# Side-chain replacements in an antibody Fv modelled against endonuclease III

The target is endonuclease III from Actinomycetes, possibly a single domain of it: MAEIVEDRYKGDLRRLAIEAGRDPEKAAKLLREFPGIGPTGVDIFCREAQAIWPWLRPYVDDQVKKGAERLGLTSDTEKLASQVPEKDLARLTAALVRVARDKKLAEHLKAA

The starting Fv, numbered sequentially along each chain, is: VH: EVQLVESGGGLVQPGGSLRLSCAASGFTIDDYSMSWVRQAPGKGLEWVSVIDDGGDTDYADSVKGRFTISRHNSKNTLYLQMNSLRAEDTAVYYCARPKAHRGVWGQGTTVTVSS VL: DIVMTQSPSFLSASVGDRVTITCRASQGIYGNRLAWYQQKPGKAPKLLIYAASKLQSGVPSRFSGSGSGTEFTLTISSLQPEDFATYYCQQYSSYYNWTFGQGTKLEIK

The two are predicted to dock like this:
Amino acid sequence: MAEIVEDRYKGDLRRLAIEAGRDPEKAAKLLREFPGIGPTGVDIFCREAQAIWPWLRPYVDDQVKKGAERLGLTSDTEKLASQVPEKDLARLTAALVRVARDKKLAEHLKAA
Amino acid sequence: EVQLVESGGGLVQPGGSLRLSCAASGFTIDDYSMSWVRQAPGKGLEWVSVIDDGGDTDYADSVKGRFTISRHNSKNTLYLQMNSLRAEDTAVYYCARPKAHRGVWGQGTTVTVSS
Amino acid sequence: DIVMTQSPSFLSASVGDRVTITCRASQGIYGNRLAWYQQKPGKAPKLLIYAASKLQSGVPSRFSGSGSGTEFTLTISSLQPEDFATYYCQQYSSYYNWTFGQGTKLEIK
């Protein structure tokens, strides 16, 4: 993925944003054109990229929702995203994915 | 309580300049994207400009090169510098924190461009 | 730009009527990021519905939204006197380039 993406965009992913017209669906389509990038790969990319690309926000995929539900939080995208400033949304979603993948972490946090 | 209060509107001649201000309270403006939206008399809503939390900006084609969005973080205030004003820029200008169920709009400030 | 087209542009109705307003997009709306606003003369727009179908806090339950893709509907199940206003749909799937429908003016018959 990185080599092909770097070759196409000369190591500047802002070119991907421009080609997509800052449109999340077009960006997902462009990412899906790379070998080995499926829906999960798009989610991983966009979850992180929303830190610097506000046009992807709020990016809340099924793994993030699973993590939220494990903590007894809302799985409504807009309500969940409103819990933090926009600039912190990528960190929130990364944390919730860790909760979705780690039952011990979820149990520890719920004990609070 | 989250609030946005616009000011700086008024009467200006074609070709003139005006700076609109939007004072924010209840949140820190550099943590969010902020927008200007305008409404000409008797017309619908038109997006004008946005500044994101990283400082990147964008503009409607009708105002590119003439309008500049900015903010002053210590004053928690959003600005719209409007240069080379035209009659078609006459509108109520709203400041907005965009997005969905937490979207907040100010009350608007009126700009009239007339000879 | 995603062009948003509302239907009808004008609607005359009586208190108690059921009203439906349609909004069509020139292309699919990502994530159902569509909002409905109410605006009264001299006032800022007020958010009614977000994410196509979710009711904003404090908005009466007689308001509802539905739809996906390119076609969306706002319904008022029983009009009240305070509901006479202009209604706008807005797509926010394009974060930097919102577009609004042209508006539907709802008047008392």

All structures and changes in binding described here are computed predictions, not measurements.

## 1. VH P98L/VL Y30Q

Predicted binding to the target under VH P98L/VL Y30Q is impaired. The replacements remove a rigid proline from CDR-H3 and an aromatic ring from CDR-L1. Neither the starting Fv nor the mutant docks reliably, so contacts cannot explain the difference. The starting design remains the parent sequence.

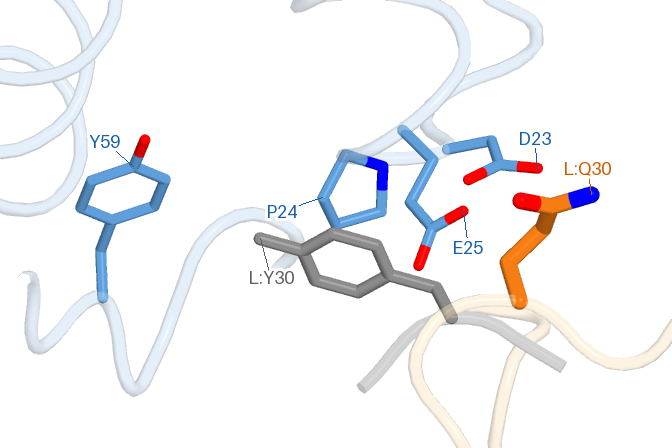
VL Y30Q near target D23, P24, E25 and Y59, with the old side chain gray, the new one orange and target residues blue. Each close-up shows one of several predicted models, with close polar atoms joined by dashes; the text goes by what most predictions agree on, which may be fewer bonds.

## 2. VL Y92A/S93K

The VL Y92A/S93K variant is predicted to bind more strongly than the parent sequence. The Fv now adopts a defined position, with VL K93 in CDR-L3 lying against target D23 and forming salt bridges to D23 and E25. VL A92 makes no lasting contact. A positive charge meeting this acidic patch is a plausible cause, though neither replacement is tested alone. Both are carried forward.

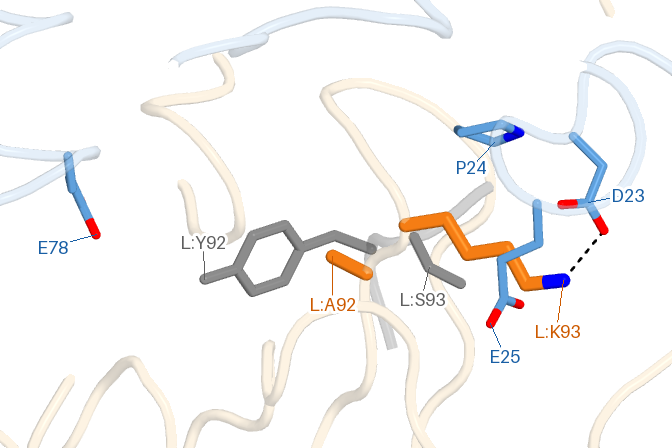
VL S93K and Y92A with target D23, P24, E25 and E78.

## 3. VH S33N/K99N

When VH S33N/K99N is modelled, the complex is greatly destabilized and loses its defined arrangement. In the parent sequence, VH S33 of CDR-H1 hydrogen-bonds to target E86 through both backbone and side chain, whereas VH K99 of CDR-H3 only grazes target E78 and S82. The larger asparagine may not fit the serine's place, but either replacement could contribute. Neither is kept.

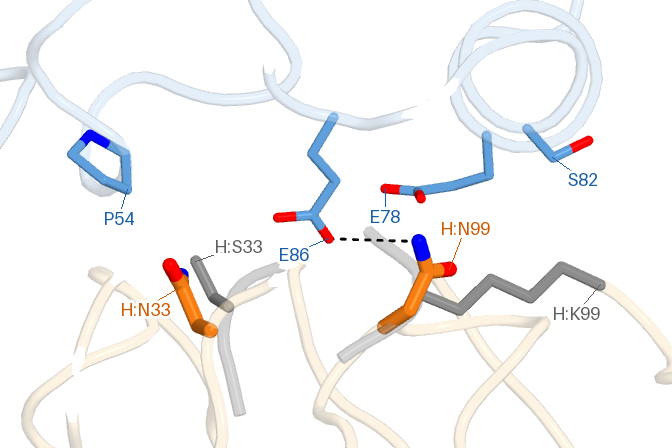
VH S33N and K99N with target P54, E78, S82 and E86.

## 4. VH A100M/VL R33F

Variant VH A100M/VL R33F behaves in the model as a severely compromised binder, with no dependable placement. In the parent sequence, VH A100 of CDR-H3 rests on target E78, and VL R33 of CDR-L1 hydrogen-bonds to the backbone of target P58. Methionine may crowd the first site, and a phenylalanine side chain cannot donate the bond at the second. Both are discarded.

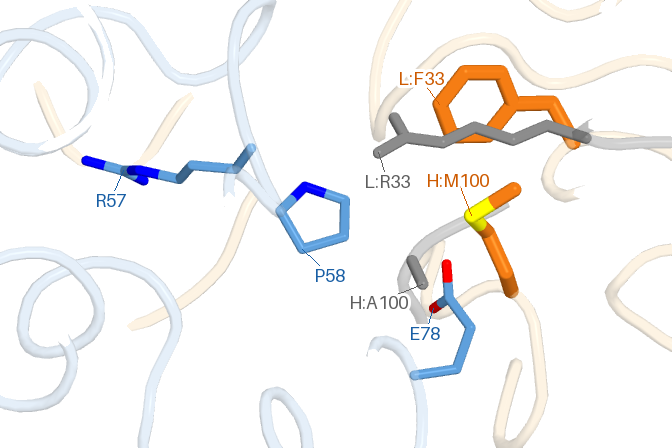
VH A100M and VL R33F with target R57, P58 and E78.

## 5. VH Y32H/VL Y95D

For VH Y32H/VL Y95D, the computed result is a loss of binding relative to the parent sequence. VH Y32 in CDR-H1 covers target P85 and E86, which histidine hardly reaches. VL Y95 in CDR-L3 lies against target R57, P58 and E86, whereas aspartate gives up that packing and brings a negative charge close to E86.

VH S33 also loses its bonds to target E86, and VH D53 its packing on target K87. New salt bridges, from VH D56 to target R22 and VH K99 to target E86, apparently do not compensate. Both tyrosines stay.

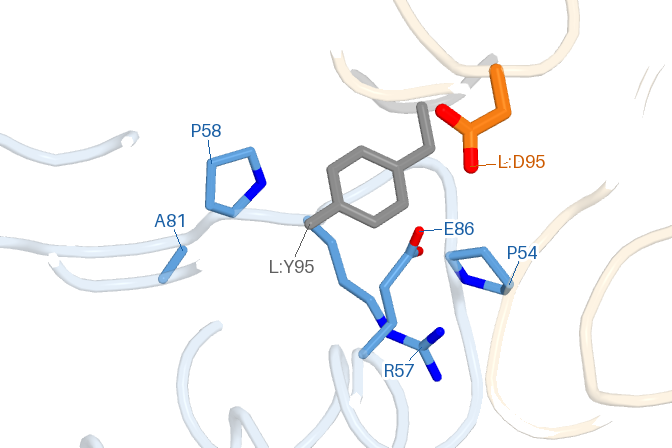
VL Y95D with target P54, R57, P58, A81 and E86.

## 6. VH S33I/VL R33N

With VH S33I/VL R33N, the predicted association seems to deteriorate sharply, and no reliable docking remains. Isoleucine lacks the hydroxyl that VH S33 offers target E86, and asparagine may be too short to reach the target P58 backbone as VL R33 does. Both positions have now featured in other large losses, although never alone. The parent sequence is unchanged.

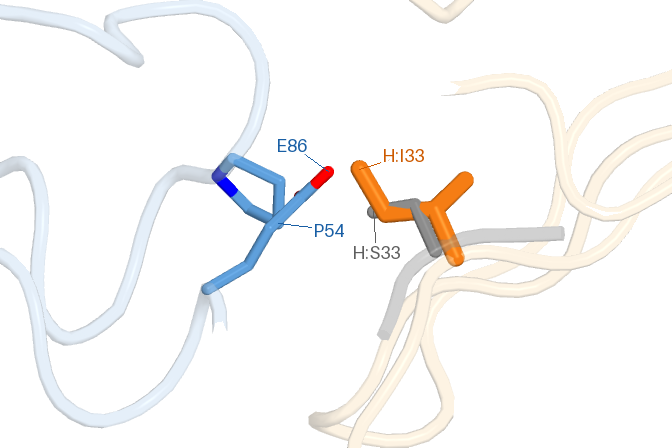
VH S33I with target P54 and E86.

## 7. VH D53E/VL Y30R

Modelled binding under VH D53E/VL Y30R is heavily impaired, leaving the Fv without a settled position. In the parent sequence, VH D53 of CDR-H2 forms a salt bridge with target R57 and rests on K87, while lying close to the like-charged E86. Glutamate's extra length may upset this balance. The VL replacement removes a ring that lies against target P24 and E25. Neither is retained.

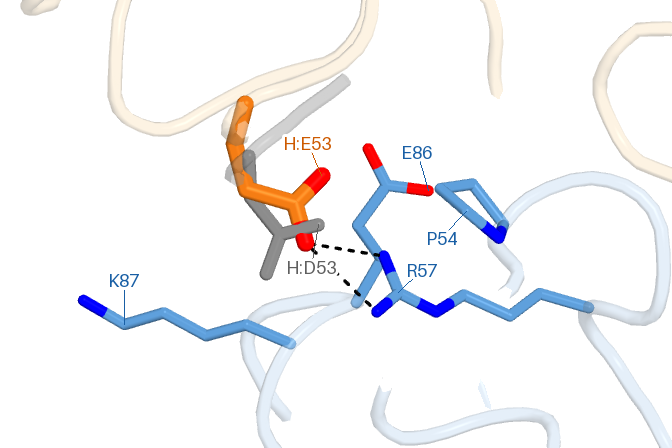
VH D53E with target P54, R57, E86 and K87.

## 8. VL Y30F

The VL Y30F variant is expected to bind more weakly than the parent sequence. Phenylalanine preserves the packing on target P24 and E25, and VH K99 gains contact with target S82, so the contacts do not explain the loss. Since only the hydroxyl is removed, it appears to have some value, and tyrosine stays.

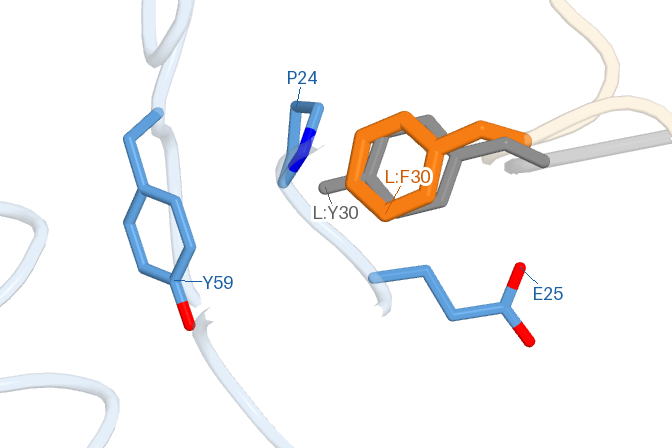
VL Y30F with target P24, E25 and Y59.

## 9. VH K99Q/R102W

When VH K99Q/R102W is modelled, the complex is stabilized. In CDR-H3, the glancing contacts of VH K99 give way to a hydrogen bond from glutamine to the backbone of target A81. VH R102 had a salt bridge to target E78, whereas tryptophan makes no persistent contact. VL Y50 also gains packing on target D76 and K79. The salt bridge thus appears dispensable, although the gain cannot be assigned to either replacement. Both enter the parent sequence.

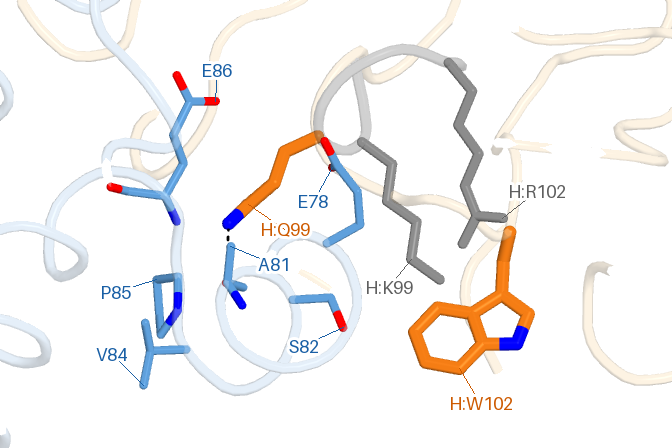
VH K99Q and R102W with target E78, A81, S82, V84, P85 and E86.

## 10. VH W102E/VL A92Y

Variant VH W102E/VL A92Y behaves computationally as an improved binder. Neither outgoing residue holds a steady contact, but VH E102 rests on target S82 and the restored VL Y92 hydrogen-bonds to target E78, an acceptor well suited to a tyrosine hydroxyl. These contacts may outweigh the loss of the VH Q99 bond to target A81 and of VL Y50 packing on target K79. Both replacements are kept, suggesting that the gain in mutant 2 owes more to lysine than to alanine.

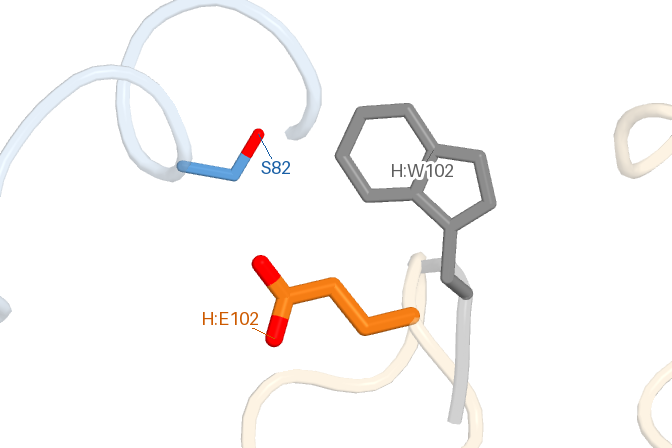
VH W102E with target S82.

## 11. VL S94N

For VL S94N, the calculation gives binding at parity with the parent sequence. Asparagine keeps this CDR-L3 position against target W55 and adds a hydrogen bond to the backbone of target R22, while VH H101 loses its packing on target K79. The changes may offset one another, and serine is retained.

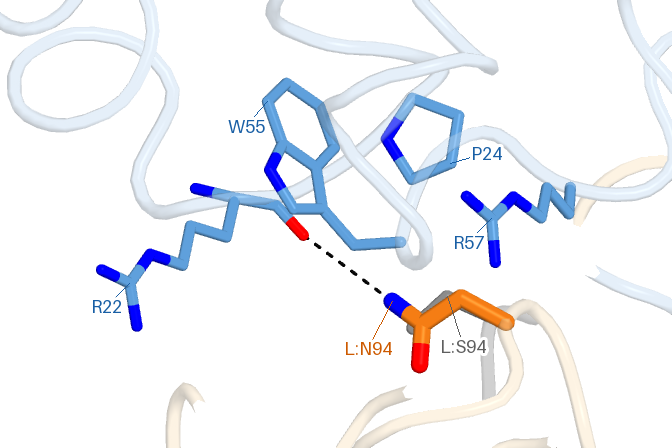
VL S94N with target R22, P24, W55 and R57.

## 12. VL Y50W/Y92T

With VL Y50W/Y92T, the modelled association seems to deteriorate markedly. The framework residue VL Y50 hydrogen-bonds to target D76 and lies against D76 and E78. Tryptophan loses that bond and shifts toward E78 and K79, while threonine at VL 92 makes no steady contact in place of the bond to E78. Packing of VH H101 on target E78 and VL Y96 on target W55 also disappears. This acidic stretch appears to favor tyrosine's long-reaching hydroxyl, and both tyrosines remain.

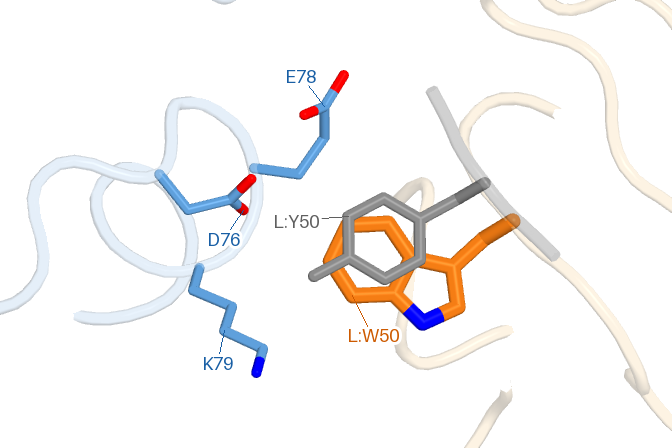
VL Y50W with target D76, E78 and K79.

## 13. VH D31G/VL K93F

Predicted binding under VH D31G/VL K93F is impaired. Glycine in CDR-H1 preserves the backbone hydrogen bonds to target E86 and K87, but loses the aspartate's salt bridge to K87 and its packing on P85 and K87. VL F93 still lies against target D23 and P24, yet cannot pair with the charge of D23. Other contacts shift, and VL Y92 loses its bond to target E78. The missing charge pairs are a likely cause, and neither replacement is kept.

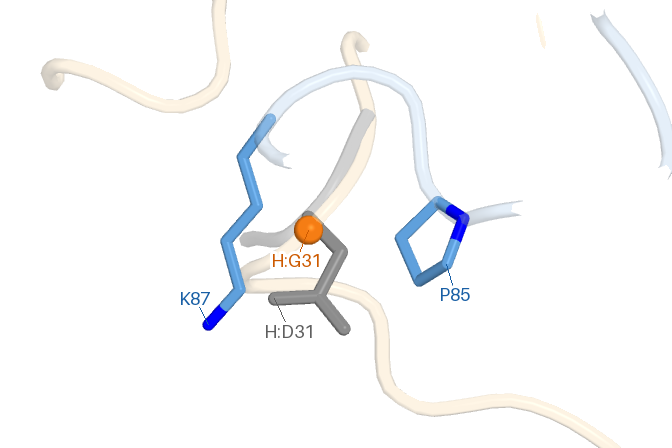
VH D31G with target P85 and K87.

## 14. VL G31M

The VL G31M variant is predicted to show stronger binding than the parent sequence. Neither glycine nor methionine at this CDR-L1 position contacts the target steadily, but VL K93 regains packing and a salt bridge with target E25. The effect is therefore probably indirect, perhaps through a less flexible loop. Methionine is carried forward.

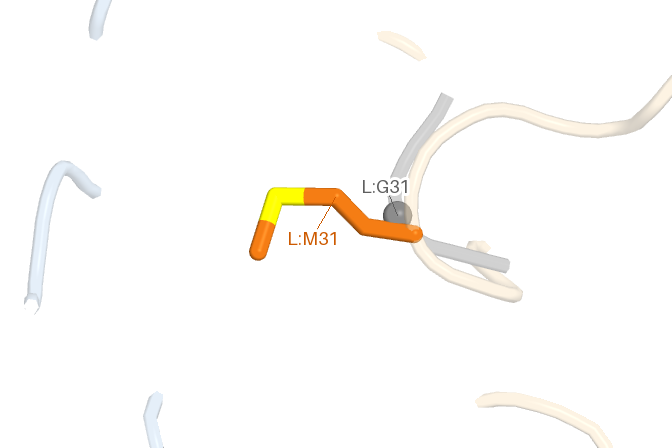
VL G31M, with no target residue close enough to be drawn.

## 15. VH D56N/H101D

When VH D56N/H101D is modelled, the stability of the complex is essentially unaffected. VH 56 in CDR-H2 only brushes target R22 with either side chain. In CDR-H3, aspartate keeps the packing of VH H101 on target E78 and K79, but loses its hydrogen bonds to S82 and the E78 backbone. The contacts do not explain why this costs so little. The parent sequence stands.

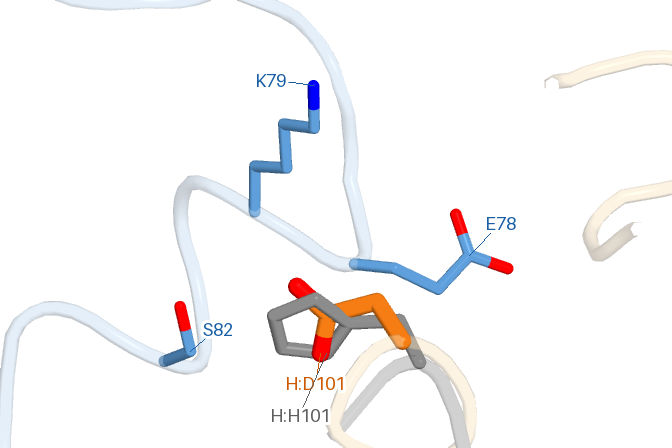
VH H101D with target E78, K79 and S82.

## The final design and what the target favors

The best design is mutant 14, which differs from the start by VH K99Q/R102E and VL G31M/S93K. It has a confidently modelled interface and far better predicted binding than the starting Fv.

Its sequence is: VH: EVQLVESGGGLVQPGGSLRLSCAASGFTIDDYSMSWVRQAPGKGLEWVSVIDDGGDTDYADSVKGRFTISRHNSKNTLYLQMNSLRAEDTAVYYCARPQAHEGVWGQGTTVTVSS VL: DIVMTQSPSFLSASVGDRVTITCRASQGIYMNRLAWYQQKPGKAPKLLIYAASKLQSGVPSRFSGSGSGTEFTLTISSLQPEDFATYYCQQYKSYYNWTFGQGTKLEIK

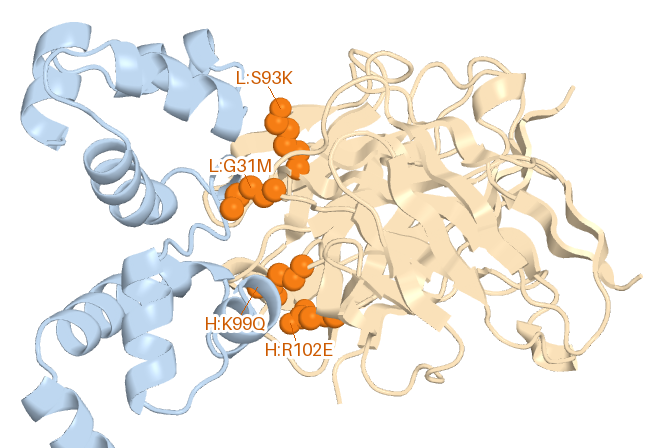
The final complex, with the target pale blue, the binder pale orange and side chains that differ from the start as orange spheres.

The predictions favor complementary charges at several sites: lysine at VL 93 for target D23 and E25, aspartate at VH 31 for target K87, and aspartate at VH 53 for target R57. They favor hydrogen-bond donors elsewhere, with the small VH S33 at target E86, the long VL R33 at the P58 backbone, and VL Y50 and Y92 at D76 and E78, where VL K54 adds a salt bridge to D76. Tyrosines at VH 32 and VL 30, 95 and 96 cover the target surfaces around P85, P24, P58 and W55, respectively. Away from direct contact, methionine is preferred to glycine at VL 31.

The model tolerates asparagine at VL 94, and VH D56N/H101D as a pair. It disfavors enlarging VH S33, A100 or D53, replacing VL R33 or the contacting tyrosines, removing the charge pairs at target D23 and K87, and placing another acid beside target E86. Most of these preferences are inferred from paired replacements, so the share of each position remains uncertain.